The target was a flagellin hook IN motif-containing protein from Campylobacter, possibly a single domain of it, and the binder was a 116-residue nanobody.

Target sequence: TRFETGATVTSSGTASMTIKNYNGIEDFKFQDVVISTSVGTGLGALAEEINKYADKTGVRASFNVKSQTIGTLKAGVTAENFAINGVIIGKVEYSQGDQNGSLVAAINSKKDTTGVEASLGDDGRLILTSRDGRGIKVTG

Starting nanobody: QVQLQESGGGLVQAGGSLRLSCVASGRISSMENAVWFRQAPGKERKFVAAIYGSLTLYAESVKGRFTISRDNAKNTVHLQMNSLKPEDTAVYYCHSEDSRRDEDYWGKGTQVTVSS

Predicted structure:
């Protein structure tokens, strides 16, 4: 086995990756990356670190960090302390499947700060996408 | 005890496409982490693509032409190969590794031949 990849993404808040025997002689170990909801962390940061050395290693990475509801969004009202990645969105009244777009609009009004963009799936699920690969945490 | 089975190889003309599949059997409930390698005759085995959860990696030689994906419902990893070139001719191997158990599983390989 002359070429092999290894990556660990853990609940302990760090991820590391090594490309074993990348040049026939030695391993290439990437700098450890913090996994959190903060700017400059997460799988996006890991992909960026890997891509920084793509000319040397011949390996590129990408990410897809999303969260979604289990089923069609039921009508409701969010709490006043409803927040994404620590940023308060607040109280939002929304219809089933967010048909009037109120919940998506409210979440997206803060997307530049949270890094998280909301959309609706084909079946009316709420989908949250991390734009830069940082984590997604919903509270409230 | 885990067995990996590749399928989808064959003969195709340059510019064509193939979709490889790797199915895990046994006690593994999902193919969360998987790697594709390839080996041309007389050459060393080379990395092609990997999937680790939400992270995907590709060799530069296949960037933009190959896509790795996972179907958790079928415990299957796929490698979609587009715009195939004669230099893609090789036996393609699926590899699964569980570092927590120090285990290392390889499939038997599937031949891909790209004619000019």

Numbering runs sequentially along each chain rather than following an antibody scheme. Nothing was measured at the bench: all structures and outcomes were computed predictions.

The site comprised a target strand from Val59 to Phe63, its flanking residues, neighbouring strands bearing Phe3, Thr5 and Met17, and a helical face including Leu43, Leu46, Ala47 and Ile50. The nanobody's CDR2 lay alongside, with Ser54, Thr56 and Tyr58 pairing backbone to backbone with the target's Asn64, Ser62 and Arg60. Each round altered the template, meaning the best design so far, and was judged against it.

## Round 1: position 57

Tryptophan in place of the binder's Leu57 was expected to reduce affinity sharply. This CDR2 leucine had packed against the target's Met17, Val59 and Ala61, whereas the variant could not be placed with confidence. The indole was probably too bulky for that hydrophobic patch.

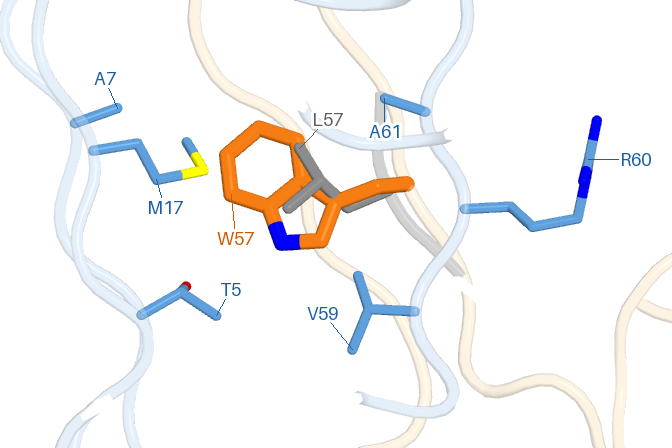
Tryptophan (orange) in place of Leu57 (gray), overlaid on the template's pose, with target residues including Met17, Val59 and Ala61 in blue. Each close-up shows one of several predicted models, with close polar atoms joined by dashes; the discussion ignores those that don't recur across predictions.

## Round 2: position 57

Valine in place of Leu57 made a far poorer predicted binder. No reliable pose emerged. Valine is hydrophobic too, but shorter and branched nearer the backbone, so it may have fallen short of the surface leucine reached.

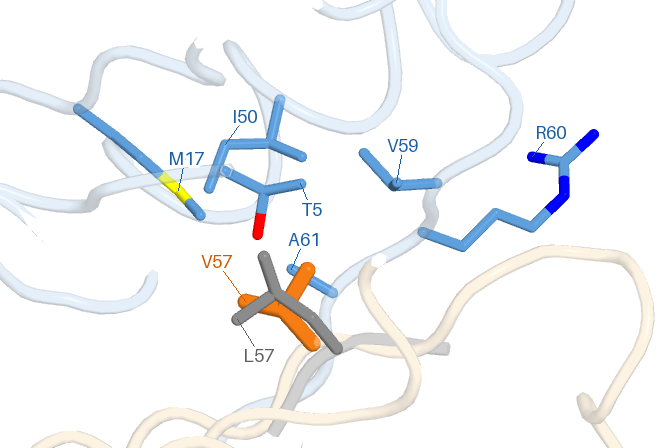
Valine in place of Leu57, near the target's Met17, Ile50, Val59 and Ala61.

## Round 3: position 56

Glycine in place of CDR2's Thr56 left predicted affinity about the same, and the template stayed. The pose shifted, but the backbone hydrogen bond to the target's Ser62 survived, suggesting that threonine's side chain contributed little.

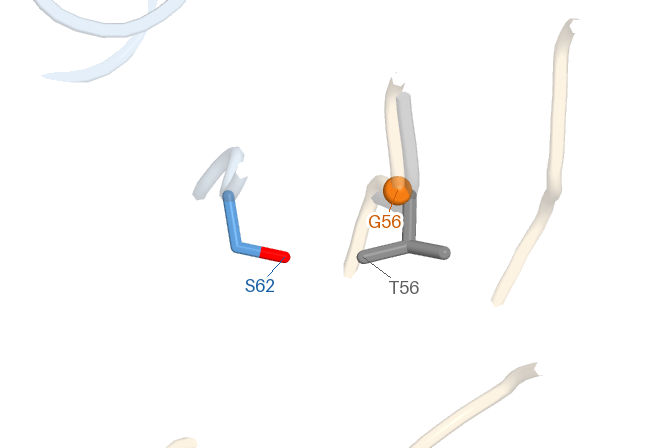
Glycine in place of Thr56, beside the target's Ser62.

## Round 4: position 57

With threonine in place of Leu57, expected affinity fell steeply. The packing on the target's Met17, Val59 and Ala61 gave way to an uncertain pose. Threonine shares valine's short reach and adds a hydroxyl, an unlikely match for nonpolar neighbours.

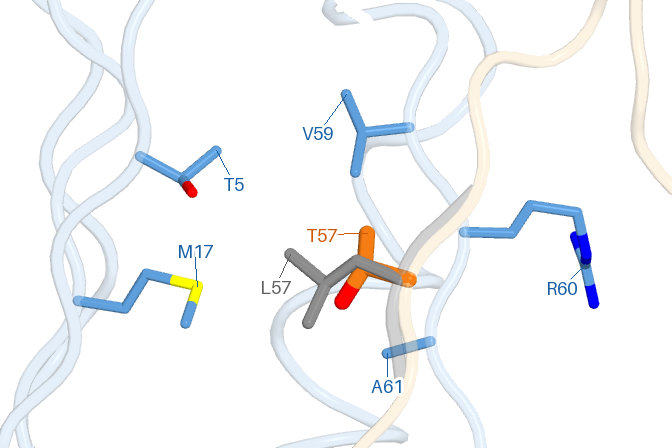
Threonine in place of Leu57, overlaid on the template's pose near the target's Met17, Val59 and Ala61.

## Round 5: positions 55 and 57

Threonine in place of Leu55, with isoleucine in place of Leu57, gave a much poorer predicted binder. CDR2's Leu55 had only grazed the target's helical face, Met17, Ala61 and Ser62. The variant had no dependable pose, and either change could have been responsible.

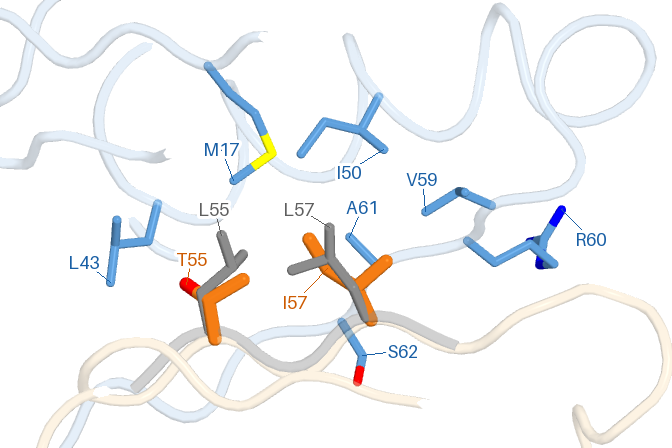
Threonine at 55 and isoleucine at 57, overlaid on the template's pose near the target's Met17, Leu43, Ile50 and Val59.

## Round 6: positions 56 and 58

Asparagine in place of Thr56 and proline in place of Tyr58 were together expected to reduce affinity greatly. Both original residues had made backbone bonds, to the target's Ser62 and Arg60 respectively; the variant found no convincing pose. Proline lacks an amide hydrogen and disrupts strand pairing, making it a plausible but unproven culprit.

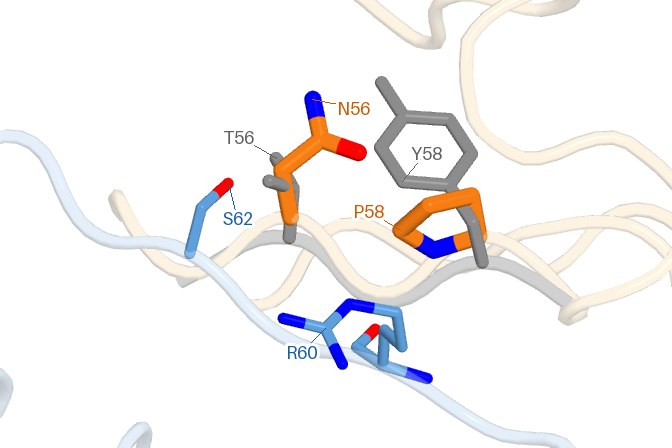
Asparagine at 56 and proline at 58, overlaid on the template's pose beside the target's Arg60 and Ser62.

## Round 7: positions 55 and 57

Glutamine in place of Leu55, plus asparagine in place of Leu57, produced a far poorer predicted binder. Its position on the target was unresolved. Polar amides would presumably pay to shed water against the largely hydrophobic surface the leucines had faced, though their separate effects were unknown.

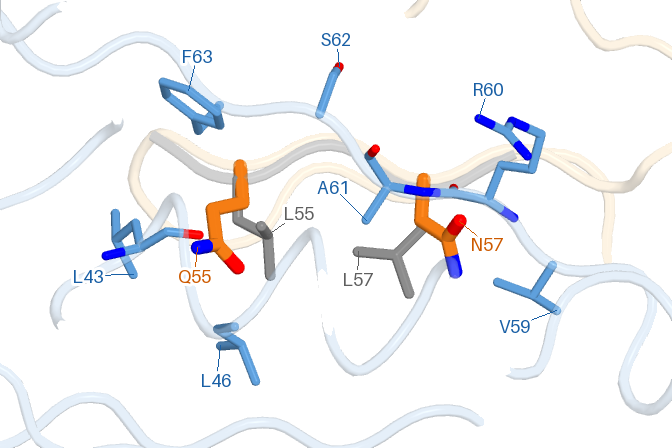
Glutamine at 55 and asparagine at 57, overlaid on the template's pose near the target's Leu43, Leu46, Val59 and Ala61.

## Round 8: positions 56 and 57

Combining asparagine in place of Thr56 with valine in place of Leu57 was expected to reduce affinity severely. Neither the bond to the target's Ser62 nor the hydrophobic packing could be confirmed without a trustworthy pose. Valine alone had caused a similar loss, so this revealed little about asparagine.

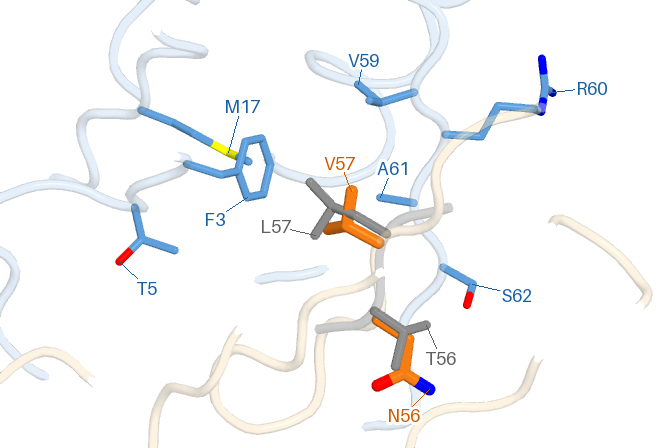
Asparagine at 56 and valine at 57, near the target's Met17, Val59, Ala61 and Ser62.

## Round 9: position 97

Leucine in place of Glu97, in CDR3, yielded a much poorer predicted binder. The glutamate had sat near the target's Glu4, a pairing of like charges, yet removing the charge left no credible pose. The contacts did not explain this.

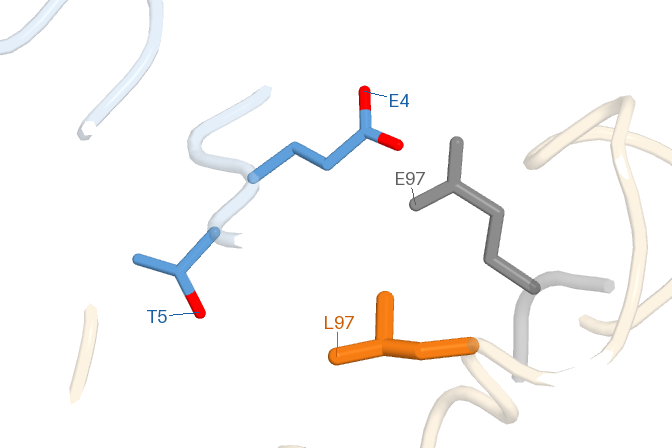
Leucine in place of Glu97, near the target's Glu4 and Thr5.

## Round 10: position 97

Arginine in place of Glu97 was expected to enhance affinity, and it joined the template. The like-charge pairing with the target's Glu4 disappeared, but arginine made no persistent target contact. Since leucine had also removed the negative charge, relief of repulsion could not be the whole story. A polar, positive side chain may have suited this spot near Glu4 better than a hydrophobic one.

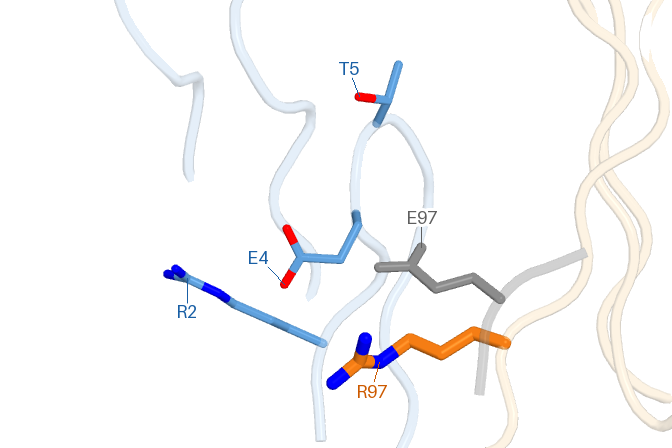
Arginine in place of Glu97, with the target's Arg2, Glu4 and Thr5.

## Round 11: position 55

Threonine in place of Leu55, this time alone, made a far poorer predicted binder. In the Arg97 template, the leucine packed on the target's Leu46 and Ala47; with threonine, the pose became uncertain. A short, polar side chain probably covered that helical face poorly.

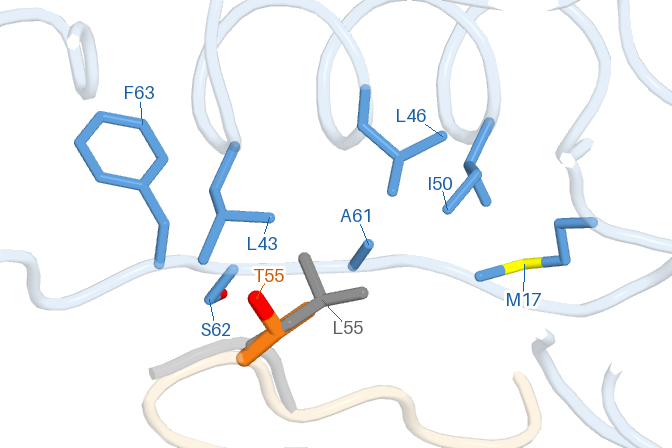
Threonine in place of Leu55, overlaid on the template's pose near the target's Leu43, Leu46 and Ile50.

## Round 12: position 55

Methionine in place of Leu55 was expected to reduce affinity greatly. No firm pose succeeded the packing on the target's Leu46 and Ala47. Hydrophobicity alone seemed insufficient, perhaps because a flexible, unbranched chain could not mimic leucine's compact shape.

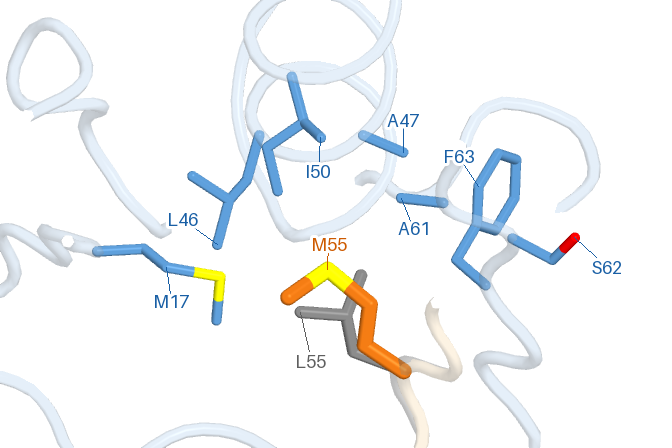
Methionine in place of Leu55, near the target's Met17, Leu46, Ala47 and Ile50.

## Round 13: positions 54 and 56

Aspartate in place of Ser54, with isoleucine in place of Thr56, gave a better predicted binder, and both were carried forward. Aspartate kept the backbone pairing with the target's Asn64 and the packing on Val65, while exchanging serine's additional hydrogen bond to Asn64 for packing against that residue. Isoleucine retained the backbone bond to the target's Ser62, and the binder's Leu55 lost its contact with Ala47. Isoleucine favours strand conformations and may have steadied the pairing, but neither change could be credited individually.

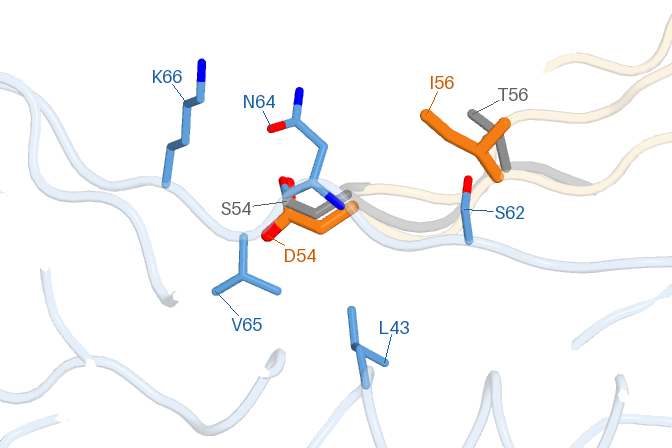
Aspartate at 54 and isoleucine at 56, beside the target's Ser62, Asn64, Val65 and Lys66.

## Round 14: position 55

With phenylalanine in place of Leu55, the design was a much poorer predicted binder. Leucine had by now settled against the target's Met17 and Leu46; the ring touched these plus Leu43, Ala47, Ile50 and Ala61. Meanwhile the binder's Leu57 lost its packing on Ile50. Broader contact did not mean a better fit, possibly because the ring displaced its neighbour.

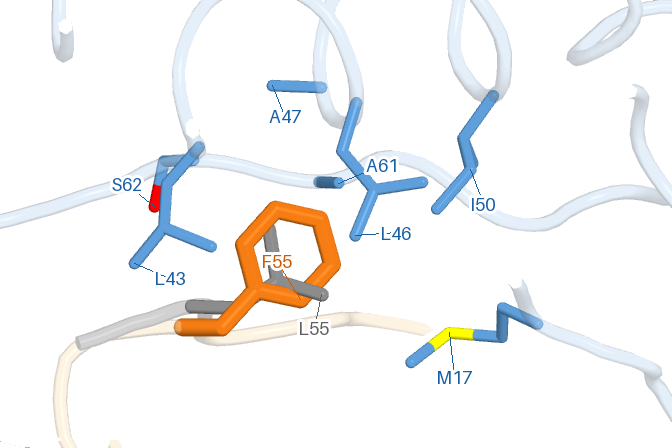
Phenylalanine in place of Leu55, among the target's Met17, Leu43, Leu46, Ala47, Ile50 and Ala61.

## Round 15: position 52

Phenylalanine in place of CDR2's Tyr52 made no appreciable difference to expected affinity and was not kept. Tyrosine had hydrogen-bonded to the backbone of the target's Thr5 and packed on Thr5 and Ala7. Phenylalanine gave up that bond and packed on Phe3, Thr5 and Met17, while the binder's Leu57 traded Ile50 for Phe3. The hydroxyl appeared dispensable, perhaps offset by the new packing.

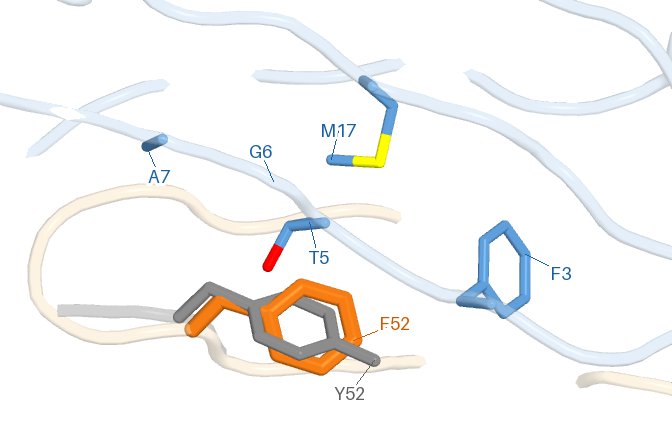
Phenylalanine in place of Tyr52, near the target's Phe3, Thr5, Ala7 and Met17.

## Round 16: position 57

Tryptophan in place of Leu57, on the updated template, was expected to reduce affinity drastically. Leucine had been nestled among the target's Met17, Ile50, Val59 and Ala61, and tryptophan again left the pose undetermined. The intervening changes had apparently made no room for it.

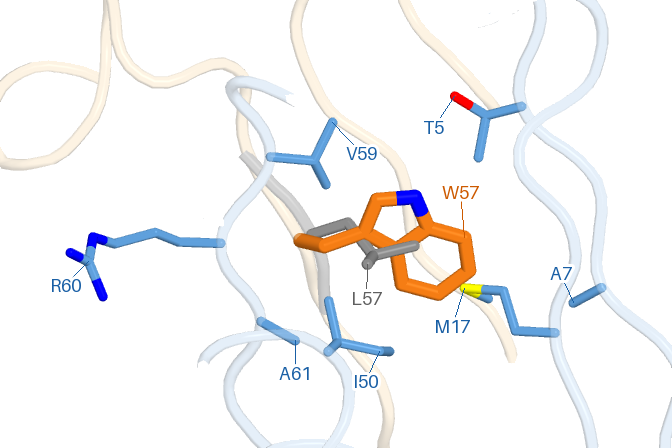
Tryptophan in place of Leu57, overlaid on the template's pose near the target's Met17, Ile50, Val59 and Ala61.

## Round 17: position 58

Histidine in place of Tyr58 was expected to enhance affinity and was adopted. Both residues made the same backbone bond to the target's Arg60, so the contacts offered no explanation for the gain. Unlike proline, histidine retained the amide hydrogen that strand pairing uses.

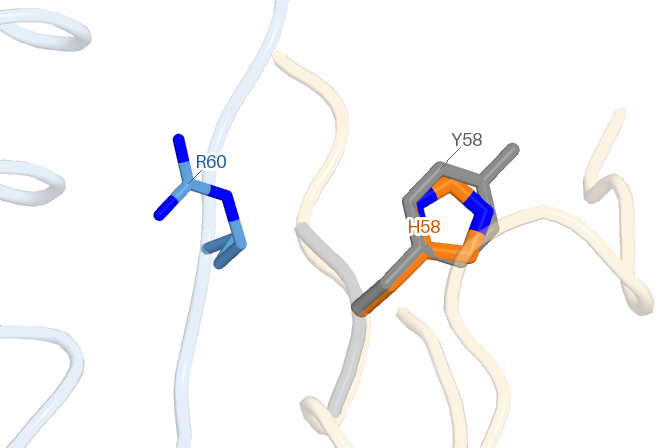
Histidine in place of Tyr58, beside the target's Arg60.

## The resulting design

The best design carried Asp54, Ile56, His58 and Arg97. It was a far better predicted binder than the starting nanobody, with a confidently modelled interface.

Final sequence: QVQLQESGGGLVQAGGSLRLSCVASGRISSMENAVWFRQAPGKERKFVAAIYGDLILHAESVKGRFTISRDNAKNTVHLQMNSLKPEDTAVYYCHSRDSRRDEDYWGKGTQVTVSS

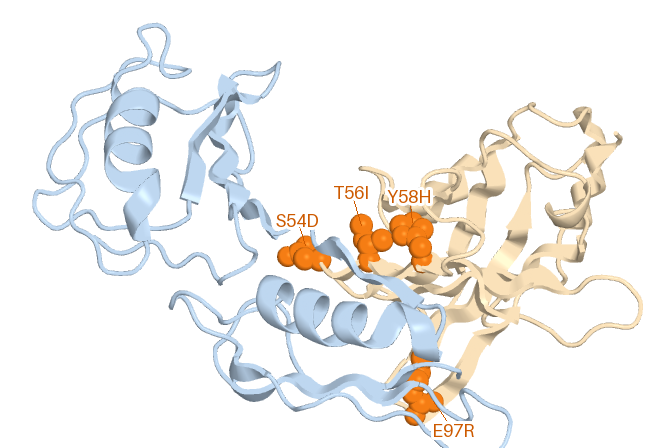
The final complex, with the target pale blue, the binder pale orange and side chains differing from the start as orange spheres.

## What the target wanted

The predictions favoured a CDR2 paired along the target's strand, with binder positions 54, 56 and 58 bonding through their backbones to Asn64, Ser62 and Arg60. Side chains could vary here: aspartate with isoleucine, and then histidine, did best, whereas the pair containing proline fared badly. The binder's framework Glu60 continued the pairing at the target's Gly58 and formed a salt bridge with Arg60, which also lay close to the binder's like-charged Lys63.

Between those backbone bonds, the predictions favoured leucine at both 55 and 57. Leu57 finally packed on the target's Phe3, Ile50, Val59 and Ala61, and Leu55 resisted replacement although it was not among the main final contacts. Every variant with a larger, smaller, differently shaped or polar residue at either position was a much poorer predicted binder.

Aromatic side chains completed the packing, with the binder's Phe47 on the target's Phe3 and Val59, and Tyr52, for which phenylalanine served about equally, on Phe3. At binder position 97, near the target's Glu4, the predictions favoured arginine over glutamate and argued strongly against leucine.